# A nanobody against a EutP/PduV family GTP-binding protein

The nanobody covered a patch of strands, flanking helices and connecting loops on its target, a EutP/PduV family GTP-binding protein from Enterococcaceae. This surface offered an accessible strand backbone, several hydrophobic side chains and a cluster of acidic residues. All structures and binding effects described here came from computation rather than measurement.

Target sequence: MKKRILIVGPNQKHNILIAEAIEHTNRPIRKVANISYTDETIIVPSAYLESPWMHKHIISLQQNASKVLFLVPIPSSKKTYPPNFAHVLRVPVIGVAIYETKENRIAQQQMAKKILEEIGCTTQQVFLDLDNEEIRVFAEKIR

Starting nanobody: QVQLQESGGGLVQAGGSLRLSCAASGNIFSRITMGWYRQAPGKEREFVAAIRRDGRANYADSVKGRFTISRDNAKNTVYLQMNSLKPEDTAVYYCASIALNYWGQGTQVTVSS

Structure prediction before any mutation:
């Protein structure tokens, strides 16, 4: 049985958007308060990042995952991950910076890179616009 | 995998021009944003220009008005036209897709006084 991709991030709209691209289906994923399992993904509700017990929960969930995505909105309005959190996981973690503005601000990549490094995402870093086609290509690569 | 190959670098006098090219293998080129980055000795790699799949371009402030990025999706190629070159533009120039973390090998541009 193929393990799922675990999706973690402070913005639930981003979490669902990435999950829908990975699922490659026409059916929208509904927001729920609990951890969601789809065919290809495990979606952690964004509110869970605000609780210290969430860290233990994410660590436990990785047993069901082949890889983990740590989504980070750019610009970031608050810190939601513990420092070096990616280092406590044993499966691959991809740091995914997501530019929330409609304009592509590739010039802010240095700041985005610093944020990803603070949470421990140093080796696998991805920088996405909110462009449906670019997100789809990313999802195809990681699926 | 996508492979990126830069070309067009070289030695040029200040005030001169160069045109860089980046050829991409694979069939995803037209679907993604492409960019140019540069790294001078002893410095961190920095953003130069990017072009989205719809043709909109963004530039670093240091190159606006002098550099133009363009793309030819039929040829899977992105270009950087560099005019009014200055010695501070000396660097290795890289073609990249940062959404997919693909990077070329780099091409050297040297601008002499």
């Amino acid at each position: 049985m193929k393990k799922r991709i675990l999706i973690v991030g402070p913005n639930q709209k981003h979490n669902i958007l990435i999950a829908e691209a990975i699922e490659h289906t026409n059916r929208p994923i509904r927001k729920v308060a609990n951890i969601s399992y789809t065919d290809e993904t495990i979606i952690v509700p964004s509110a869970y990042l605000e609780s210290p017990w969430m860290h233990k929960h994410i660590i436990s969930l990785q047993q069901n995952a082949s890889k983990v995505l740590f989504l980070v909105p750019i610009p970031s309005s608050k810190k939601t991950y513990p420092p070096n959190f990616a280092h406590v996981l044993r499966v691959p973690v991809i740091g995914v910076a997501i530019y929330e503005t409609k304009e592509n601000r590739i010039a802010q990549q240095q700041m985005a890179k610093k944020i990803l490094e603070e949470i421990g995402c140093t080796t696998q870093q991805v920088f996405l616009d909110l462009d449906n086609e670019e997100i789809r290509v990313f999802a195809e690569k990681i699926r | 995998q996508v492979q990126l190959q830069e070309s067009g670098g070289g030695l040029v006098q200040a005030g001169g021009s160069l045109r860089l090219s980046c050829a991409a293998s694979g069939n995803i080129f037209s679907r993604i944003t492409m960019g140019w980055y540069r790294q001078a000795p002893g410095k961190e790699r920095e953003f130069v220009a990017a072009i989205r799949r719809d043709g909109r371009a963004n530039y670093a402030d240091s190159v606006k008005g002098r550099f133009t990025i363009s793309r030819d999706n039929a040829k899977n190629t992105v270009y950087l036209q560099m005019n009014s070159l200055k010695p501070e533009d000396t660097a290795v120039y890289y073609c990249a897709s940062i959404a997919l973390n693909y990077w070329g090998q780099g091409t050297q541009v040297t601008v002499s006084s």

Numbering ran sequentially along each chain, not by an antibody scheme. In the starting model, the binder's CDR1 lay against the target helix bearing E133, E134 and V137, while CDR2 reached target loop residues K102 and D131. CDR3 paired with the target strand at F127 and extended to target K141. From the framework, binder Y37 hydrogen-bonded to target Q109, and binder F47 rested on target I106.

## CDR3 and its neighbours at the target strand

L100M, in CDR3, was predicted to weaken binding relative to the starting design. The leucine had nestled against target V137, F138 and K141, with its backbone hydrogen-bonded to K141. The mutant could not be placed reliably on the target. Methionine is also hydrophobic but more flexible, so shape may have mattered here as well as greasiness.

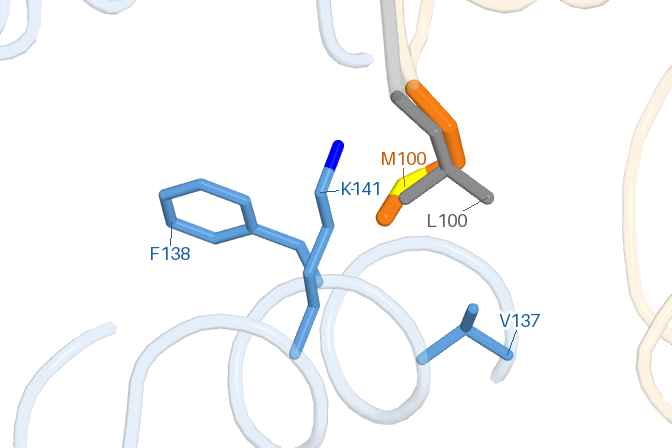
Binder mutation L100M, with the old side chain in gray, the new one in orange and target V137, F138 and K141 in blue. Each close-up shows one of several predicted models, with close polar atoms joined by dashes; the description keeps to bonds found in a majority of the models.

R53Y/I98N also weakened predicted binding. In CDR2, R53 had formed a salt bridge with target D131 and leaned on target E133. In CDR3, I98 had joined target F127 through backbone pairing and side-chain packing. No dependable pose emerged, and the loss of a charge could not be separated from the loss of a hydrophobic group.

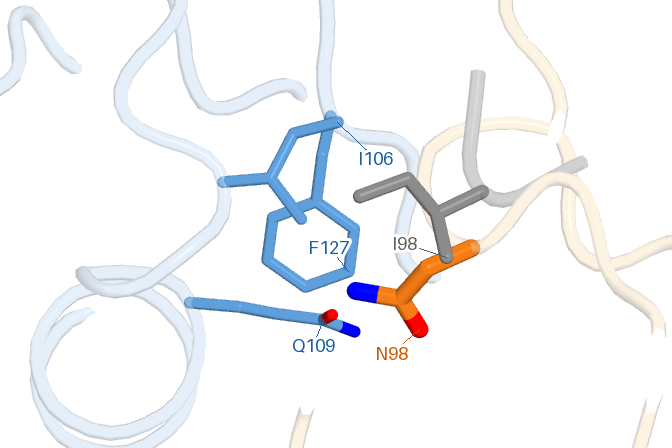
I98N near target I106, Q109 and F127, with the mutant laid onto the earlier design's pose.

With A99T in CDR3, binding was expected to weaken. The alanine's methyl group had sat against target E134, whereas the mutant's position was uncertain. A larger, branched side chain may have been hard to fit between the target's strand and helix.

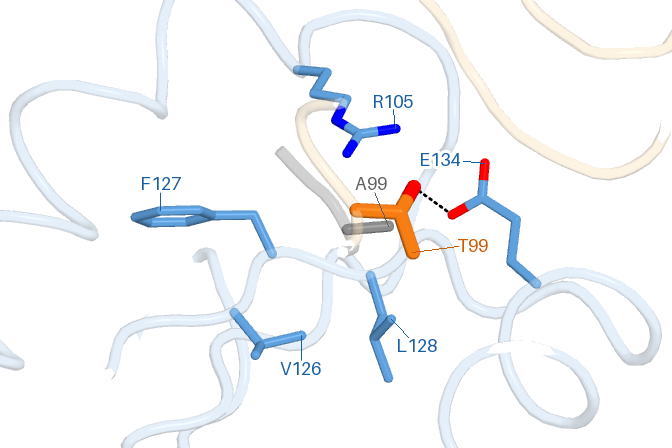
A99T among target R105, V126, F127, L128 and E134.

T33N/I98L was predicted to strengthen binding and became the running best. In CDR1, N33 kept the threonine's side-chain and backbone hydrogen bonds to target E134, packed against that residue and added a hydrogen bond to target D129. Binder L98 preserved the contacts with target F127, and its neighbour A99 gained a backbone hydrogen bond to the same residue. Asparagine's longer reach plausibly suited the acidic cluster, and leucine may have eased strand pairing, but neither mutation was tested alone.

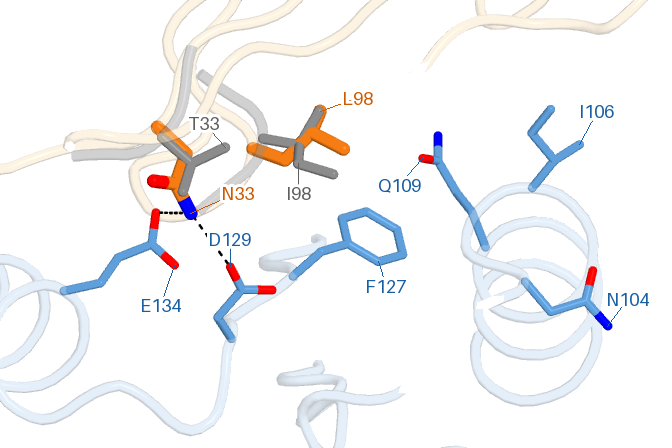
T33N/I98L with target N104, I106, Q109, F127, D129 and E134.

## CDR1 and CDR3 along the target's C-terminal helix

I32K/Y102F greatly weakened modelled binding compared with the new running best. I32 in CDR1 had covered target V137, and Y102 in CDR3 had lain against target K141. The mutant gave no trustworthy arrangement. Placing a charge against valine was a likely cost, although removal of the tyrosine hydroxyl could have contributed.

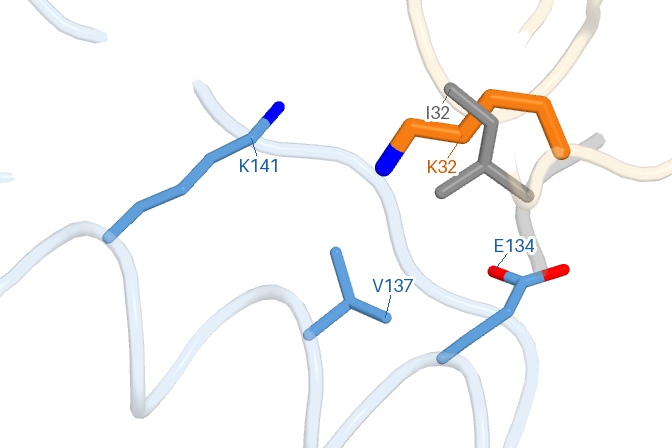
I32K beside target E134, V137 and K141.

For R31Y/N101Y, the prediction was much weaker binding. R31 in CDR1 had formed salt bridges with target E133 and E140 while packing along E133 and V137. N101 in CDR3 had only grazed target residues T123 to V126. Tyrosine could not replace the arginine's charge, but with two mutations and an unresolved pose, the cause remained open.

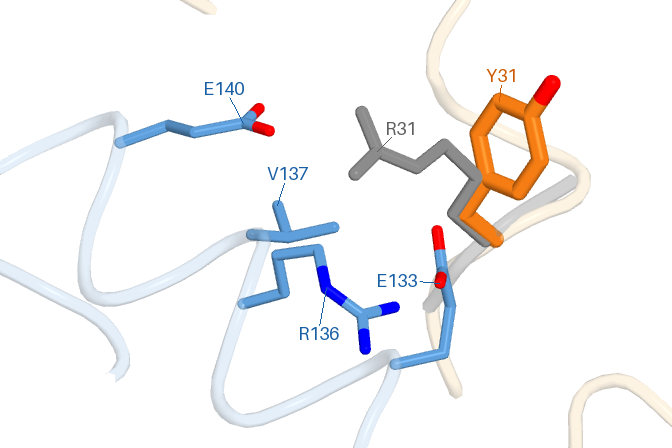
R31Y near target E133, R136, V137 and E140, with the mutant overlaid on the earlier design's pose.

I28Y, in CDR1, was predicted to strengthen binding greatly and was carried forward. The isoleucine had packed against target V137, yet the tyrosine only brushed it. The contacts did not explain this large gain.

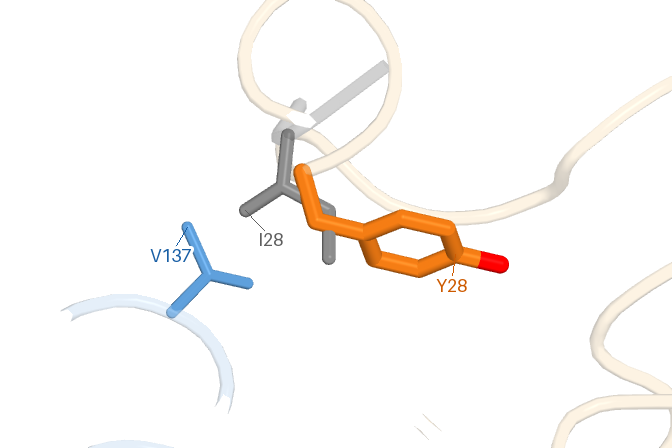
I28Y next to target V137.

N101H weakened computed binding. In the running best, binder N101 rested against target Q125, and the histidine instead hydrogen-bonded to that residue's backbone. The contacts gave no clear reason for the loss, though a new hydrogen bond need not repay the cost of displacing water.

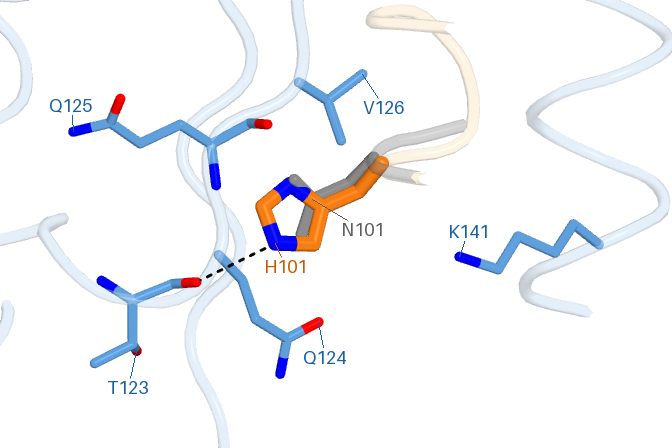
N101H with target T123, Q124, Q125, V126 and K141.

A99N/L100F was expected to weaken binding sharply. Where binder A99 had packed against target E134, asparagine hydrogen-bonded to it and to the backbone of target F127. Binder F100 added target V126 and F138 to the leucine's packing partners but lost the backbone bond to target K141. Elsewhere, binder Y28 settled on target V137, and binder Y102 hydrogen-bonded to K141. However, binder I32 came off V137, and binder N33 lost its packing and backbone bond to E134. The bulkier CDR3 may have gained its contacts by unseating the centre of CDR1.

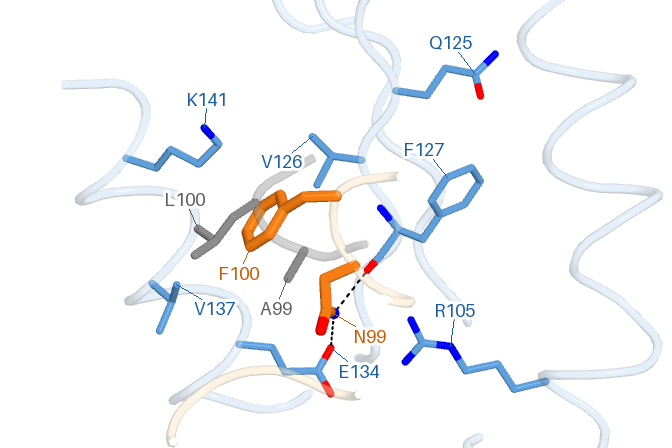
A99N/L100F among target R105, Q125, V126, F127, E134, V137 and K141.

Predicted binding fell steeply with I32R. The binder's isoleucine had fitted against target E134 and V137, and the arginine mutant found no convincing placement. Despite the acids nearby, this site appeared to need a compact hydrophobic group more than a positive charge, consistent with the earlier mutant containing I32K.

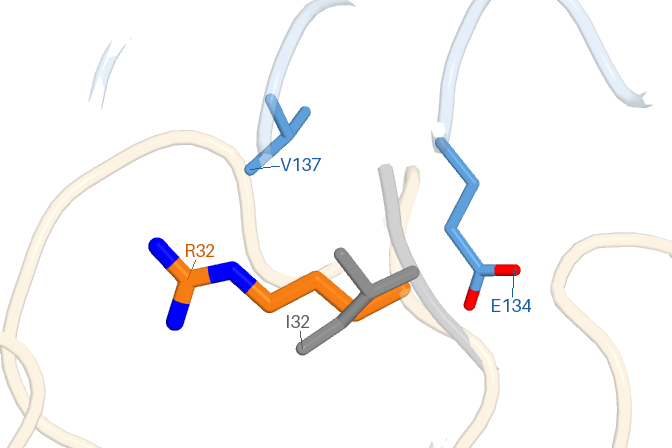
I32R beside target E134 and V137, with the mutant superimposed on the earlier design's pose.

## CDR2 and CDR1 around the acidic loop

R53S, in CDR2, was predicted to strengthen binding and joined the running best. It gave up the salt bridge with target D131 and the packing against target E133 for a hydrogen bond to target N132. Binder N33 also reached N132, and binder L98 gained contact with target Q109. A small polar residue may have let the binder sit more snugly against this loop than a bulky one allowed.

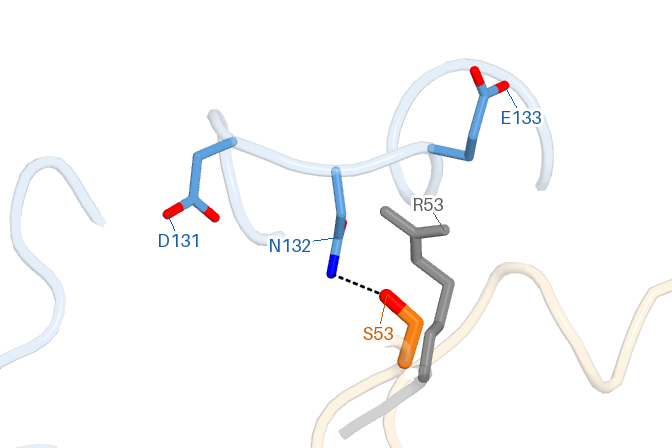
R53S facing target D131, N132 and E133.

I32M produced a large drop in modelled binding. The methionine only skimmed target V137, where isoleucine had packed against both E134 and V137. The bond from binder S53 to target N132 disappeared, as did the contact of binder L98 with target Q109. A poor fit at this CDR1 position thus seemed to spread to the other loops.

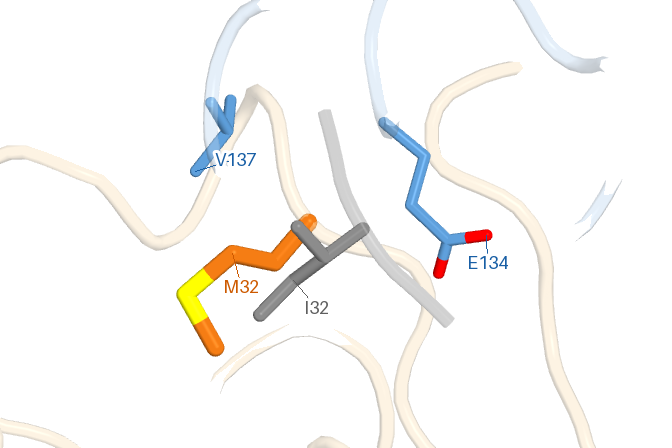
I32M alongside target E134 and V137.

With R52Y in CDR2, binding was predicted to weaken. In the running best, R52 formed salt bridges with target D129 and D131, although it also lay near the positive target residues K102 and R105. Tyrosine retained only a packing contact with K102. The attraction to the aspartates had probably outweighed the nearby repulsion.

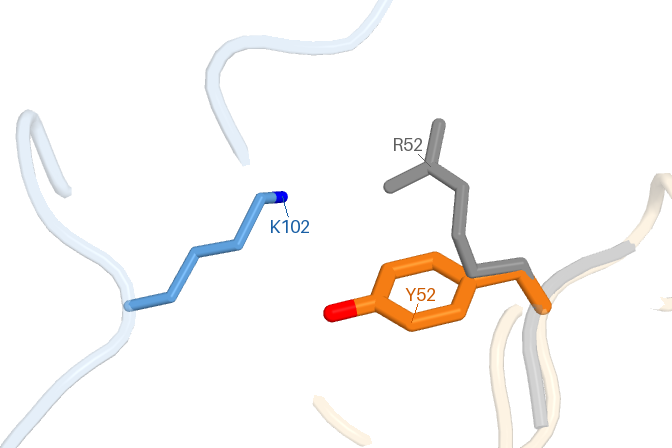
R52Y near target K102, with the old binder laid onto the new pose.

I32L weakened computed binding. Leucine still packed against target E134 and V137, but contacts shifted around target K141: binder Y28 gained packing there, binder Y102 lost it, and binder L100 lost its backbone hydrogen bond. The penalty was milder than with methionine or arginine, suggesting that a compact, branched hydrocarbon suited the site and that even the branch point mattered.

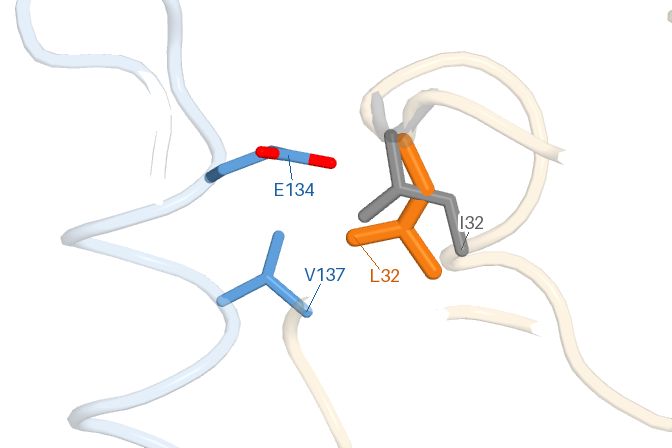
I32L against target E134 and V137.

## The junction of strand, loop and helix

N33T/L98I, which restored two starting residues, was predicted to weaken binding substantially. Binder T33 kept only the backbone bond to target E134, losing asparagine's packing and its side-chain bonds to target D129, N132 and E134. Binder I98 still paired with target F127 but no longer reached target Q109. Binder S53 also let go of N132, while binder Y28 gained packing on target V137. This supported the value of N33 and L98 together without dividing the credit.

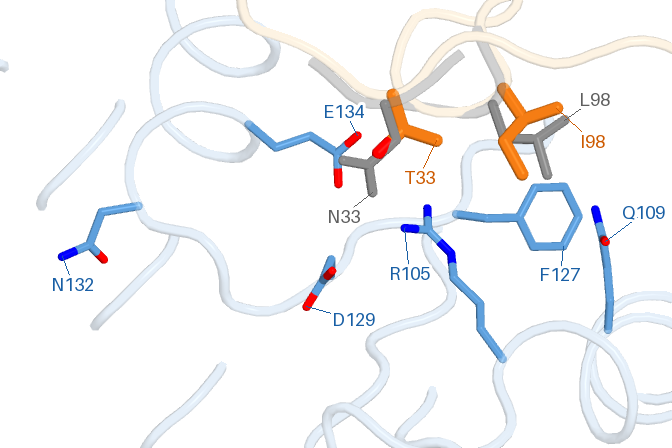
N33T/L98I with target R105, Q109, F127, D129, N132 and E134.

Weaker binding was computed for R52S/L100I. Binder S52 made no lasting contact, so the salt bridges to target D129 and D131 vanished. Binder N33 and S53 both lost their bonds to target N132, although binder R56 escaped the like charge of target K102. Binder I100 kept the leucine's contacts and added target F138. The contacts pointed toward the missing arginine, but neither mutation was isolated.

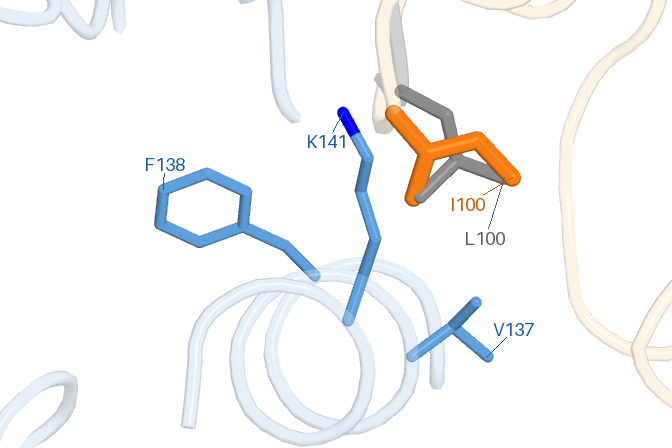
L100I beside target V137, F138 and K141.

N101G was expected to weaken binding. Binder N101 had made only glancing contact with target T123 to V126, and glycine lightly touched Q125 and V126. Binder N33 lost its bond to target N132, while binder R31 and R52 no longer sat close to the like charges of target R136 and R105, respectively. The local contacts explained little, though glycine may have loosened CDR3.

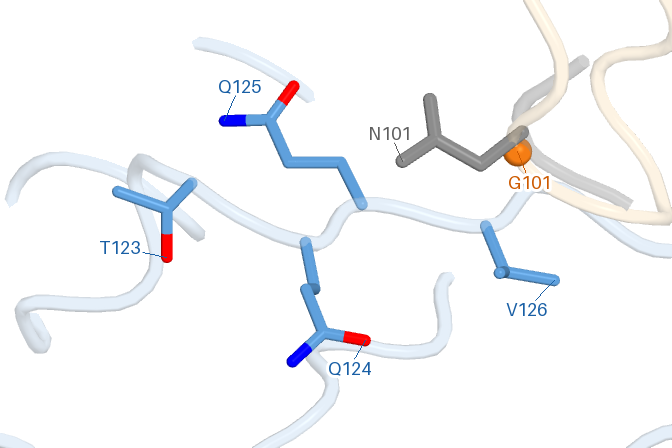
N101G near target T123, Q124, Q125 and V126.

N33F severely weakened predicted binding. The binder's asparagine had linked target D129, N132 and E134 through hydrogen bonds, and the mutant could not be positioned with confidence. A phenyl ring offers no such bonds and was probably too large for this polar site.

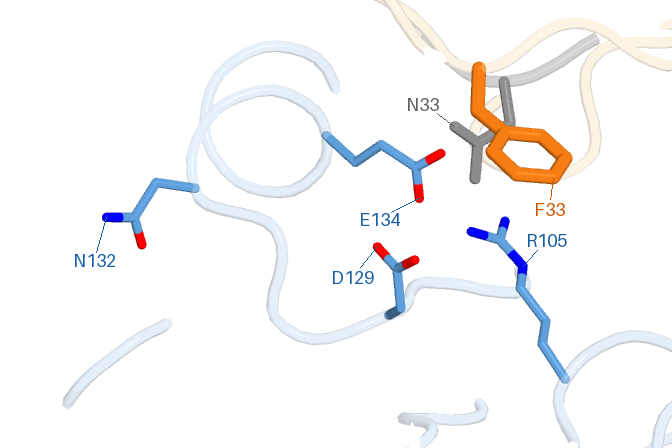
N33F among target R105, D129, N132 and E134.

## The whole interface

The best design overall carried I28Y/T33N/R53S/I98L. It had a confidently modelled interface and was predicted to bind far more strongly than the starting nanobody.

Final nanobody: QVQLQESGGGLVQAGGSLRLSCAASGNYFSRINMGWYRQAPGKEREFVAAIRSDGRANYADSVKGRFTISRDNAKNTVYLQMNSLKPEDTAVYYCASLALNYWGQGTQVTVSS

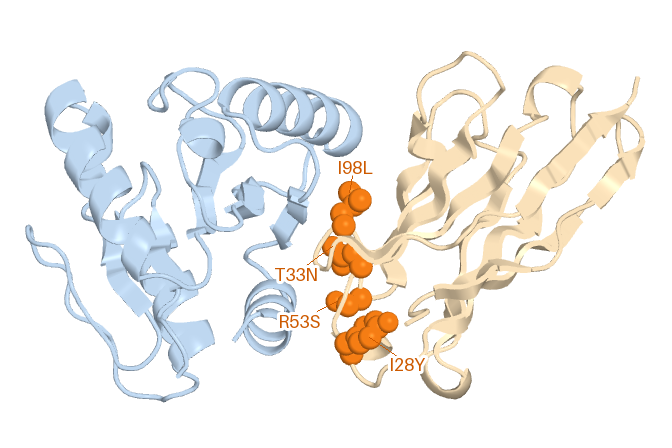
The whole final complex, with the target in pale blue, the binder in pale orange and the side chains that differ from the start as orange spheres.

At the target's acidic loop, the predictions favored a polar network: asparagine at binder position 33 linking target D129, N132 and E134, a small serine at 53 reaching N132, and arginine at 52 pairing with target D129 and D131. Along the helix, they favored isoleucine at binder position 32 over every replacement tried, with binder R31 retained opposite target E133 and E140. Tyrosine at binder position 28 was strongly favored for reasons the contacts did not reveal.

In CDR3, the preferred arrangement paired the backbones of L98 and a small A99 with target F127, set L100 against target V137 and K141, and kept N101 and Y102. The predictions argued against charged or long, flexible side chains at binder position 32, an aromatic ring at 33, loss of charge at 52 and extra bulk at 99. They also disfavored new CDR3 contacts that came at the expense of CDR1's hold on target E134 and V137.